# An antibody Fv against a DUF6855 domain-containing protein

A loop alanine marks this site on the DUF6855 domain-containing protein: both chains of the starting antibody hydrogen-bond to its backbone. All structures and binding effects here are predicted, not measured.

Target: MSGGTKDDPWQLTTAPGTSSYTMYRDDSVDPPLLVCQVGATKLTYLARAIDDLHAWLVEQGDWVPLGAADEQKAAADGAVEAWGRAEDNPVGGWYGTRKGYRGRFGMYLPPLLEQLGLAELTHDARNNKVRAA

Starting Fv: VH: EVKLVESGGGLVQPGGSLSLSCAASGFTFSGSAMTWVRQPPGKALEWLALIQSTYNGETTEYSASVKGRFTISRDNSQSILYLQMNALRAEDSATYYCTRIIIEQTTLKYWGQGTTLTVSS VL: DIQMTQSPASLSVSVGETVTITCRATKNIKKVLAWYQQKQGRSPQLLVYAASFLEDGVPSRFSGSGSGTQFSLRINSLQSEDFGNYYCQHQYQAPLTFGGGTKLEIK

Numbering is sequential along each chain and follows no antibody scheme. Each mutant is made from, and compared with, the best design so far.

## CDR-H2 and CDR-H3

Heavy-chain Asn56→Glu replaces a CDR-H2 residue that hydrogen-bonds to the target's Lys42 backbone and rests against Leu43. The predicted verdict is an improved binder, and the swap is kept. Glutamate lies along both target residues, so its extra length probably helps packing.

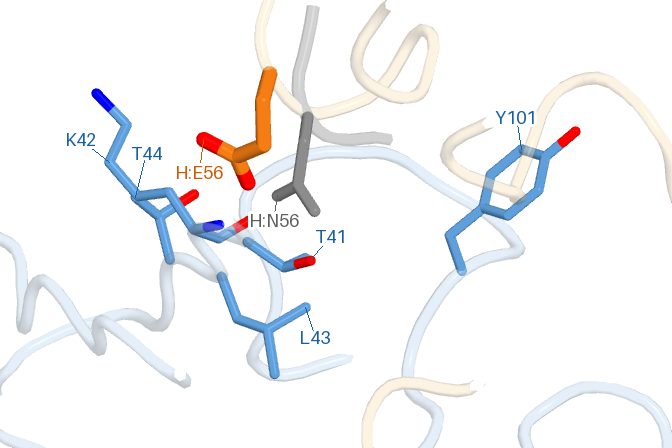
Heavy-chain Asn56→Glu, with the old side chain gray, the new one orange, and target residues including Lys42, Leu43 and Thr44 blue. Only one of the repeated predictions is pictured each time, with dashes for its possible hydrogen bonds; the text goes by what most predictions agree on, which may be fewer bonds.

Heavy-chain Glu104→Asp + light-chain Phe53→His alters a CDR-H3 salt bridge to target Arg104 and a CDR-L2 contact with target Thr18. The target is expected to be bound far worse. Histidine still meets Thr18, but aspartate retains only target Met107, and is probably too short to reach the arginine.

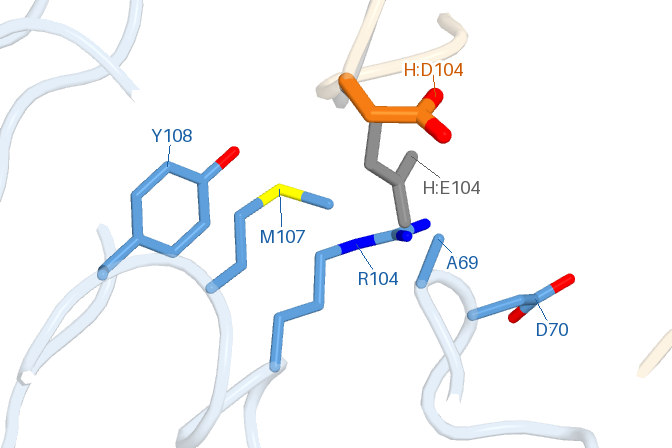
Heavy-chain Glu104→Asp with target Asp70, Arg104 and Met107.

In heavy-chain Ser30→Trp + Arg100→Ile + Ile103→Ala, the serine has no stable partner, the arginine grazes target Gln72, and the isoleucine sits against target Val38, Thr41 and Arg104. The better predicted binder is, by a wide margin, the best design so far. The mutant cannot be placed reliably, so contacts offer no explanation, though lost hydrophobic packing is plausible.

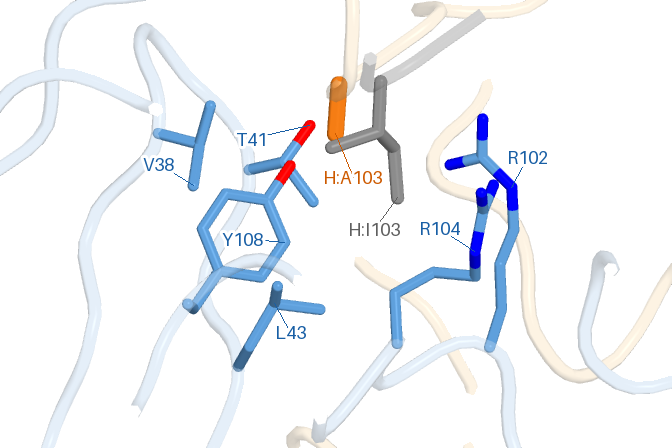
Heavy-chain Ile103→Ala with target Val38, Thr41 and Arg104.

## The central loop and its flanks

Heavy-chain Ala33→Val enlarges a CDR-H1 residue that just reaches target Thr41. The swap increases predicted affinity and is carried forward. Valine's branched side chain now meets Thr41, probably filling spare room. Heavy-chain Gln52 gains a hydrogen bond to the target's Lys42 backbone, as does heavy-chain Glu56 to target Thr44.

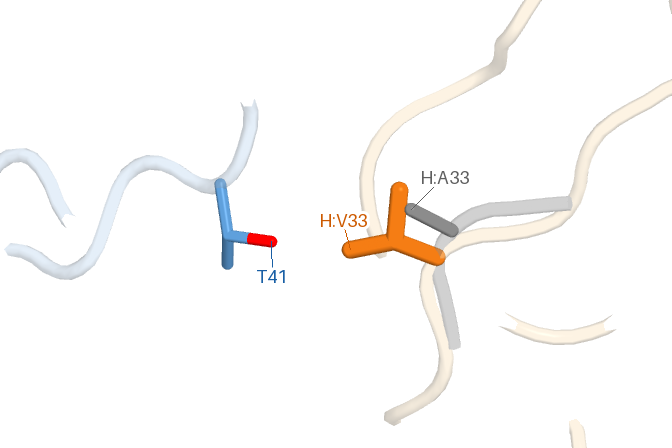
Heavy-chain Ala33→Val with target Thr41.

Heavy-chain Thr54→Glu + light-chain Lys30→Arg changes residues that hydrogen-bond to target Arg98 and Gln11, respectively. Computed affinity rises, and both swaps stay. Glutamate only brushes Arg98, whereas the CDR-L1 arginine keeps Gln11, bonds to the target's Leu12 backbone and touches Ser20. Its broad guanidinium group may explain the gain, although the swaps are not separated.

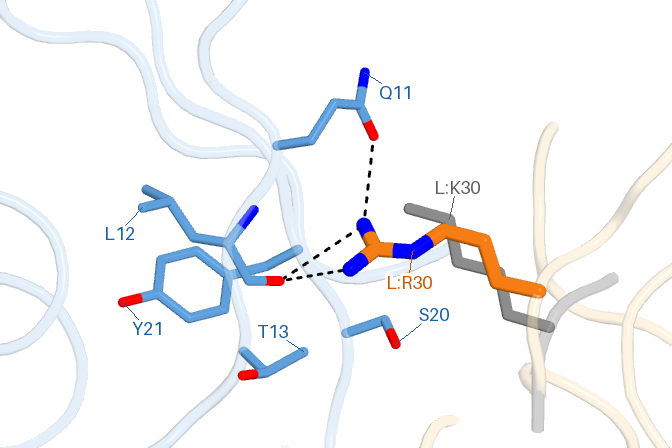
Light-chain Lys30→Arg with target Gln11, Leu12 and Ser20.

Heavy-chain Tyr55→Asn + heavy-chain Ile101→Leu + light-chain Arg30→His replaces a ring against target Tyr101, a marginal contact with target Ala40 and Thr41, and that CDR-L1 network. The modelled verdict is a greatly impaired binder. Asparagine keeps Tyr101 and bonds to the target's Arg98 backbone, and leucine meets Thr41. Histidine finds no lasting partner, which may be the main cost.

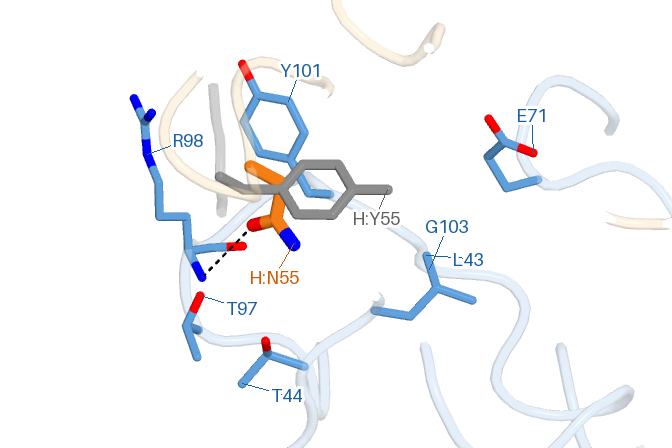
Heavy-chain Tyr55→Asn with target Arg98 and Tyr101.

Heavy-chain Gly31→Ser + light-chain Phe53→Tyr + light-chain Leu96→Ile involves residues that respectively skim target Glu71, cover Thr18 and contact Ala40. The target is predicted to be bound better, and all three swaps are retained. Serine skims target Gln72, the light-chain contacts persist, and heavy-chain Gln52 settles against target Thr41. These small shifts do not clearly explain the gain.

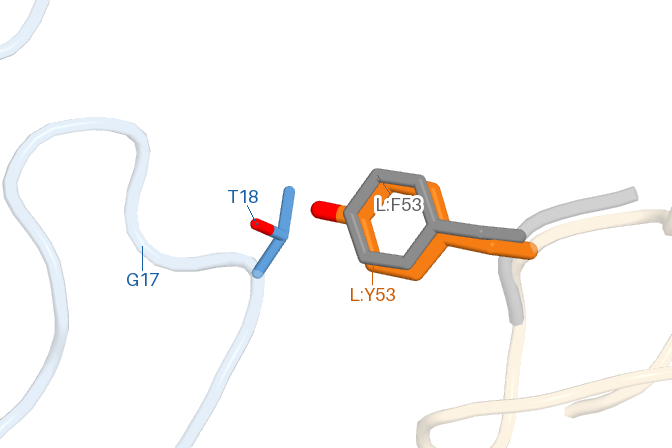
Light-chain Phe53→Tyr with target Gly17 and Thr18.

Heavy-chain Glu54→Thr + heavy-chain Tyr55→Phe + light-chain Gln91→Leu changes a glutamate near target Arg98, a ring against target Glu71 and Tyr101, and a CDR-L3 amide on target Gly39 and Ala40. Of the two designs, the best so far is the better predicted binder. Threonine makes no stable contact, phenylalanine keeps only Tyr101, and leucine holds Ala40 only backbone to backbone. Other packing around the central loop also disappears, suggesting a looser fit.

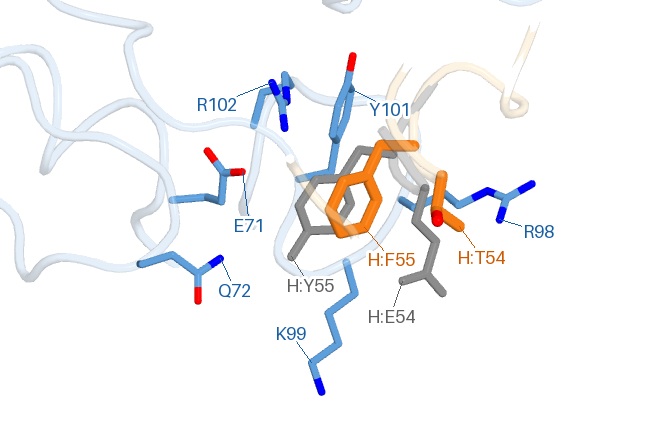
Heavy-chain Tyr55→Phe + Glu54→Thr with target Glu71, Arg98 and Tyr101.

Heavy-chain Thr106→Tyr enlarges a CDR-H3 residue resting on target Val38. The swap sharply decreases predicted affinity. Tyrosine adds target Ser19, Gly39 and a bond to the Ser20 backbone, but light-chain Arg30 loses target Leu12 and Ser20, and light-chain Gln91 loses its bond to target Ala40. The ring appears to crowd out useful light-chain contacts.

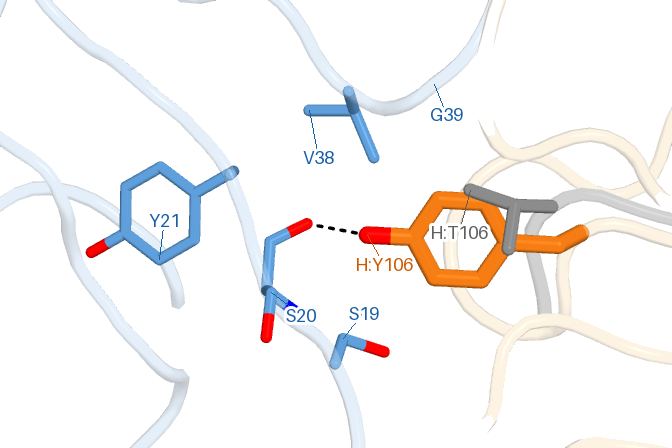
Heavy-chain Thr106→Tyr with target Ser19, Ser20, Val38 and Gly39.

Heavy-chain Val33→Leu lengthens the side chain against target Thr41. Modelled affinity falls. Leucine still touches Thr41, but heavy-chain Gln52 no longer does, suggesting that the space suits valine's intermediate size.

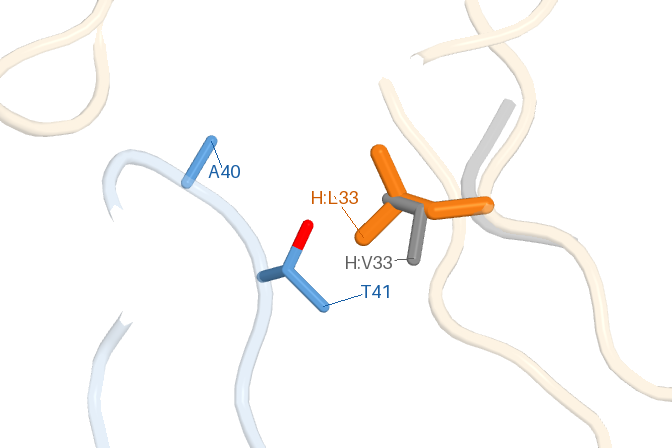
Heavy-chain Val33→Leu with target Ala40 and Thr41.

## CDR-H1, CDR-L1 and neighboring loops

Heavy-chain Ser31→Pro + heavy-chain Glu56→Ser + light-chain Arg30→Phe spans three loops. The serine lies near target Gln72, the glutamate now runs along target Lys42 to Thr44 and pairs with Arg102, and the arginine engages target Gln11, Leu12, Ser20 and Tyr21. The predicted verdict is an impaired binder. Proline meets target Glu71, the new serine keeps only Lys42, and phenylalanine has no steady partner. The lost polar networks probably outweigh a new salt bridge between heavy-chain Glu54 and target Arg98.

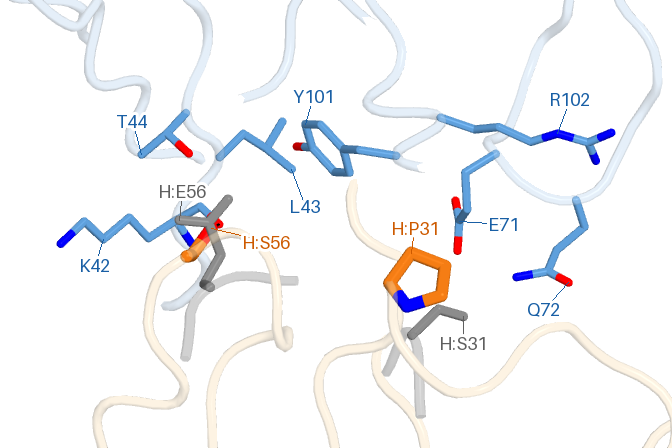
Heavy-chain Glu56→Ser + Ser31→Pro with target Lys42, Thr44, Glu71 and Arg102.

Heavy-chain Thr28→His + heavy-chain Tyr55→Gln + light-chain Arg30→Thr alters contacts with target Gln72, with Glu71 and Tyr101, and with the Gln11 patch, respectively. The target is expected to be bound worse. Histidine's backbone bonds to Gln72, and glutamine keeps Tyr101 while bonding to target Thr44 and Thr97. The short light-chain threonine loses hold of its patch, a likely contributor.

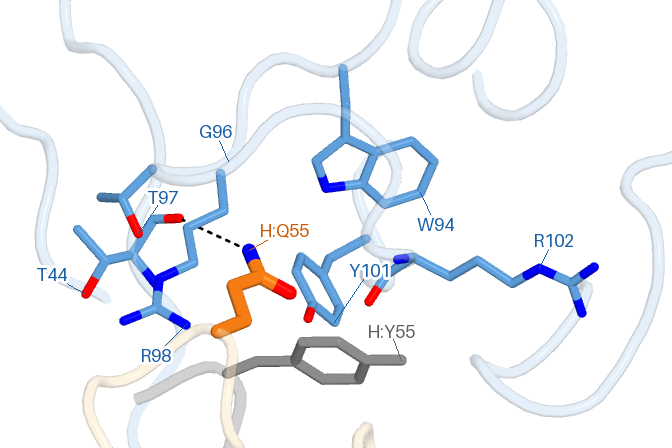
Heavy-chain Tyr55→Gln with target Thr44, Thr97 and Tyr101.

Heavy-chain Thr28→Ile + heavy-chain Thr106→Tyr + light-chain Tyr53→Leu replaces the partners of target Gln72, Val38 and Thr18. The best design so far is much the better predicted binder. Those contacts all survive, but tyrosine again reaches target Ser20 while light-chain Arg30 loses target Leu12. Given its effect alone, the tyrosine could account for the drop.

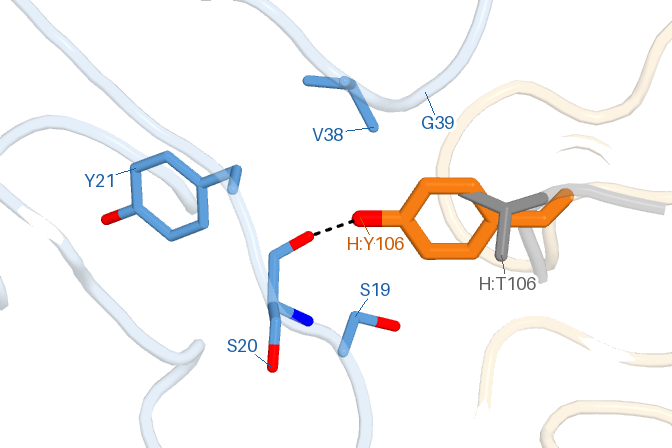
Heavy-chain Thr106→Tyr with target Ser19, Ser20 and Val38.

Heavy-chain Val33→Ile + light-chain Arg30→Lys makes conservative swaps against target Thr41 and the Gln11 patch. Computed affinity decreases. Isoleucine keeps Thr41, but heavy-chain Gln52 loses that contact and its bonds to the target's Ala40 and Lys42 backbone. Lysine only grazes target Gln11 and Ser20. Either swap could be responsible.

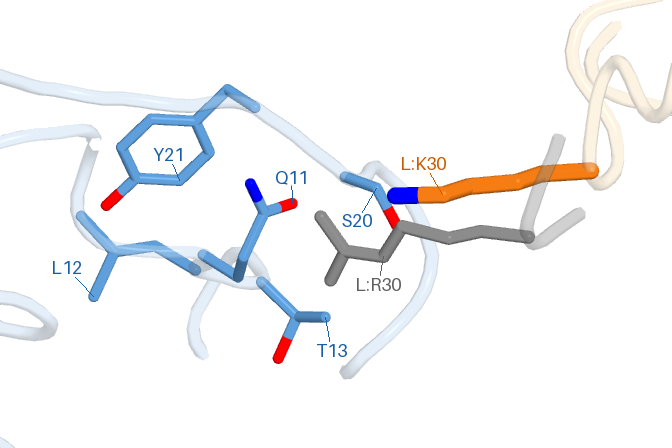
Light-chain Arg30→Lys with target Gln11, Leu12, Ser20 and Tyr21.

## The CDR-H2 tip

Heavy-chain Thr28→Gln + Tyr55→Ser + Gly57→Glu changes the contact with target Gln72, the ring against target Glu71 and Tyr101, and a glycine just reaching target Arg98. Predicted affinity roughly holds, and the swaps are not adopted. Glutamine keeps Gln72, serine bonds to target Arg102, and glutamate lies against Arg98, perhaps compensating for the lost ring.

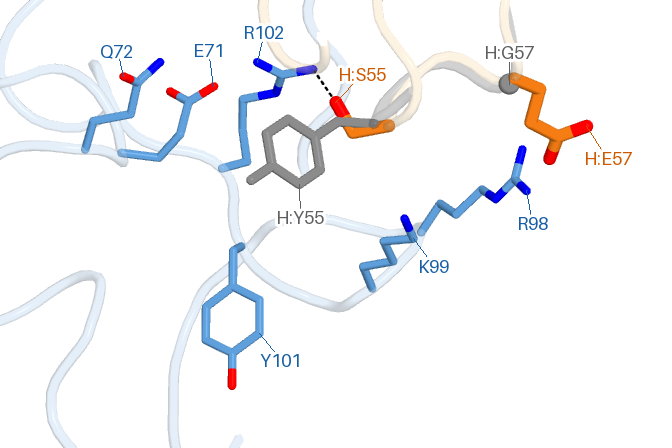
Heavy-chain Tyr55→Ser + Gly57→Glu with target Arg98, Tyr101 and Arg102.

Heavy-chain Glu56→Asp + Gly57→Pro shortens the acid linking target Lys42, Leu43, Thr44 and Arg102, and stiffens the position beside target Arg98. The computed verdict is an impaired binder. Aspartate makes only a salt bridge to Lys42, while proline touches Arg98. Reduced reach, a constrained loop or both may be the cause.

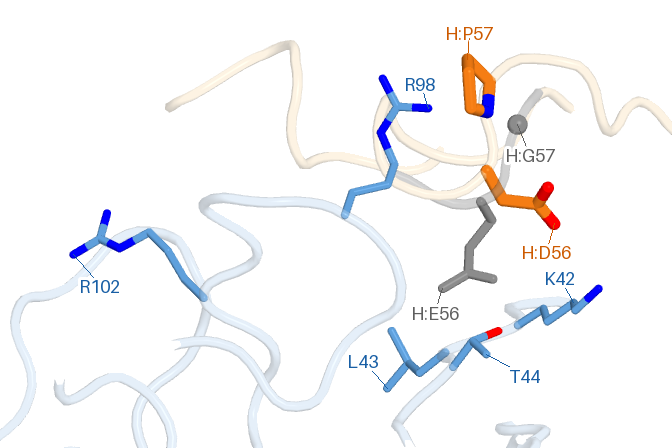
Heavy-chain Glu56→Asp + Gly57→Pro with target Lys42, Thr44, Arg98 and Arg102.

## The whole interface

The best design overall carries heavy-chain Gly31→Ser + Ala33→Val + Thr54→Glu + Asn56→Glu and light-chain Lys30→Arg + Phe53→Tyr + Leu96→Ile. It is predicted to bind far better than the starting Fv, through a confidently modelled interface.

Final Fv: VH: EVKLVESGGGLVQPGGSLSLSCAASGFTFSSSVMTWVRQPPGKALEWLALIQSEYEGETTEYSASVKGRFTISRDNSQSILYLQMNALRAEDSATYYCTRIIIEQTTLKYWGQGTTLTVSS VL: DIQMTQSPASLSVSVGETVTITCRATKNIRKVLAWYQQKQGRSPQLLVYAASYLEDGVPSRFSGSGSGTQFSLRINSLQSEDFGNYYCQHQYQAPITFGGGTKLEIK

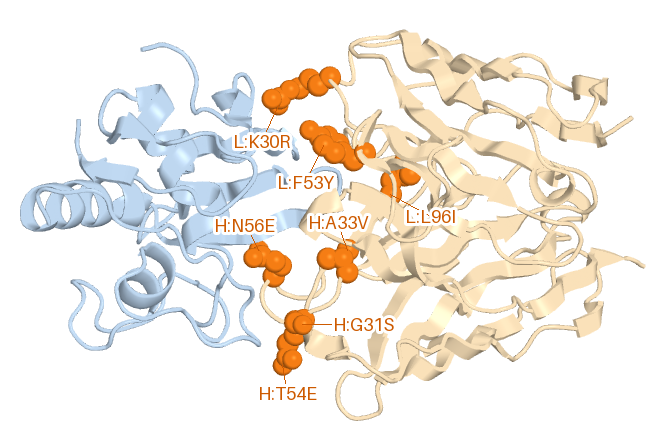
The final complex, with the target pale blue, the binder pale orange, and side chains that differ from the start as orange spheres.

The predictions favor a close fit around target Val38 to Thr41, with packing from heavy-chain Val33, Ile103 and Thr106 and light-chain Ile96. The amides of heavy-chain Gln52 and light-chain Gln91 hold the target backbone there.

On the flanks they favor long, charged side chains: heavy-chain Glu56 for target Thr44 and Arg102, heavy-chain Glu104 for target Arg104, and light-chain Arg30 for target Gln11 and nearby backbone. Light-chain Tyr53 covers target Thr18, while heavy-chain Thr28 and Tyr55 appear replaceable in some combinations. Only heavy-chain Val33 and Glu56 show gains as single swaps.

The predictions argue against leucine at heavy-chain 33 and tyrosine at heavy-chain 106, where added bulk seems to cost neighboring contacts. Less directly, the combined mutants argue against shortening heavy-chain Glu56, Ile103 or Glu104, or replacing light-chain Arg30.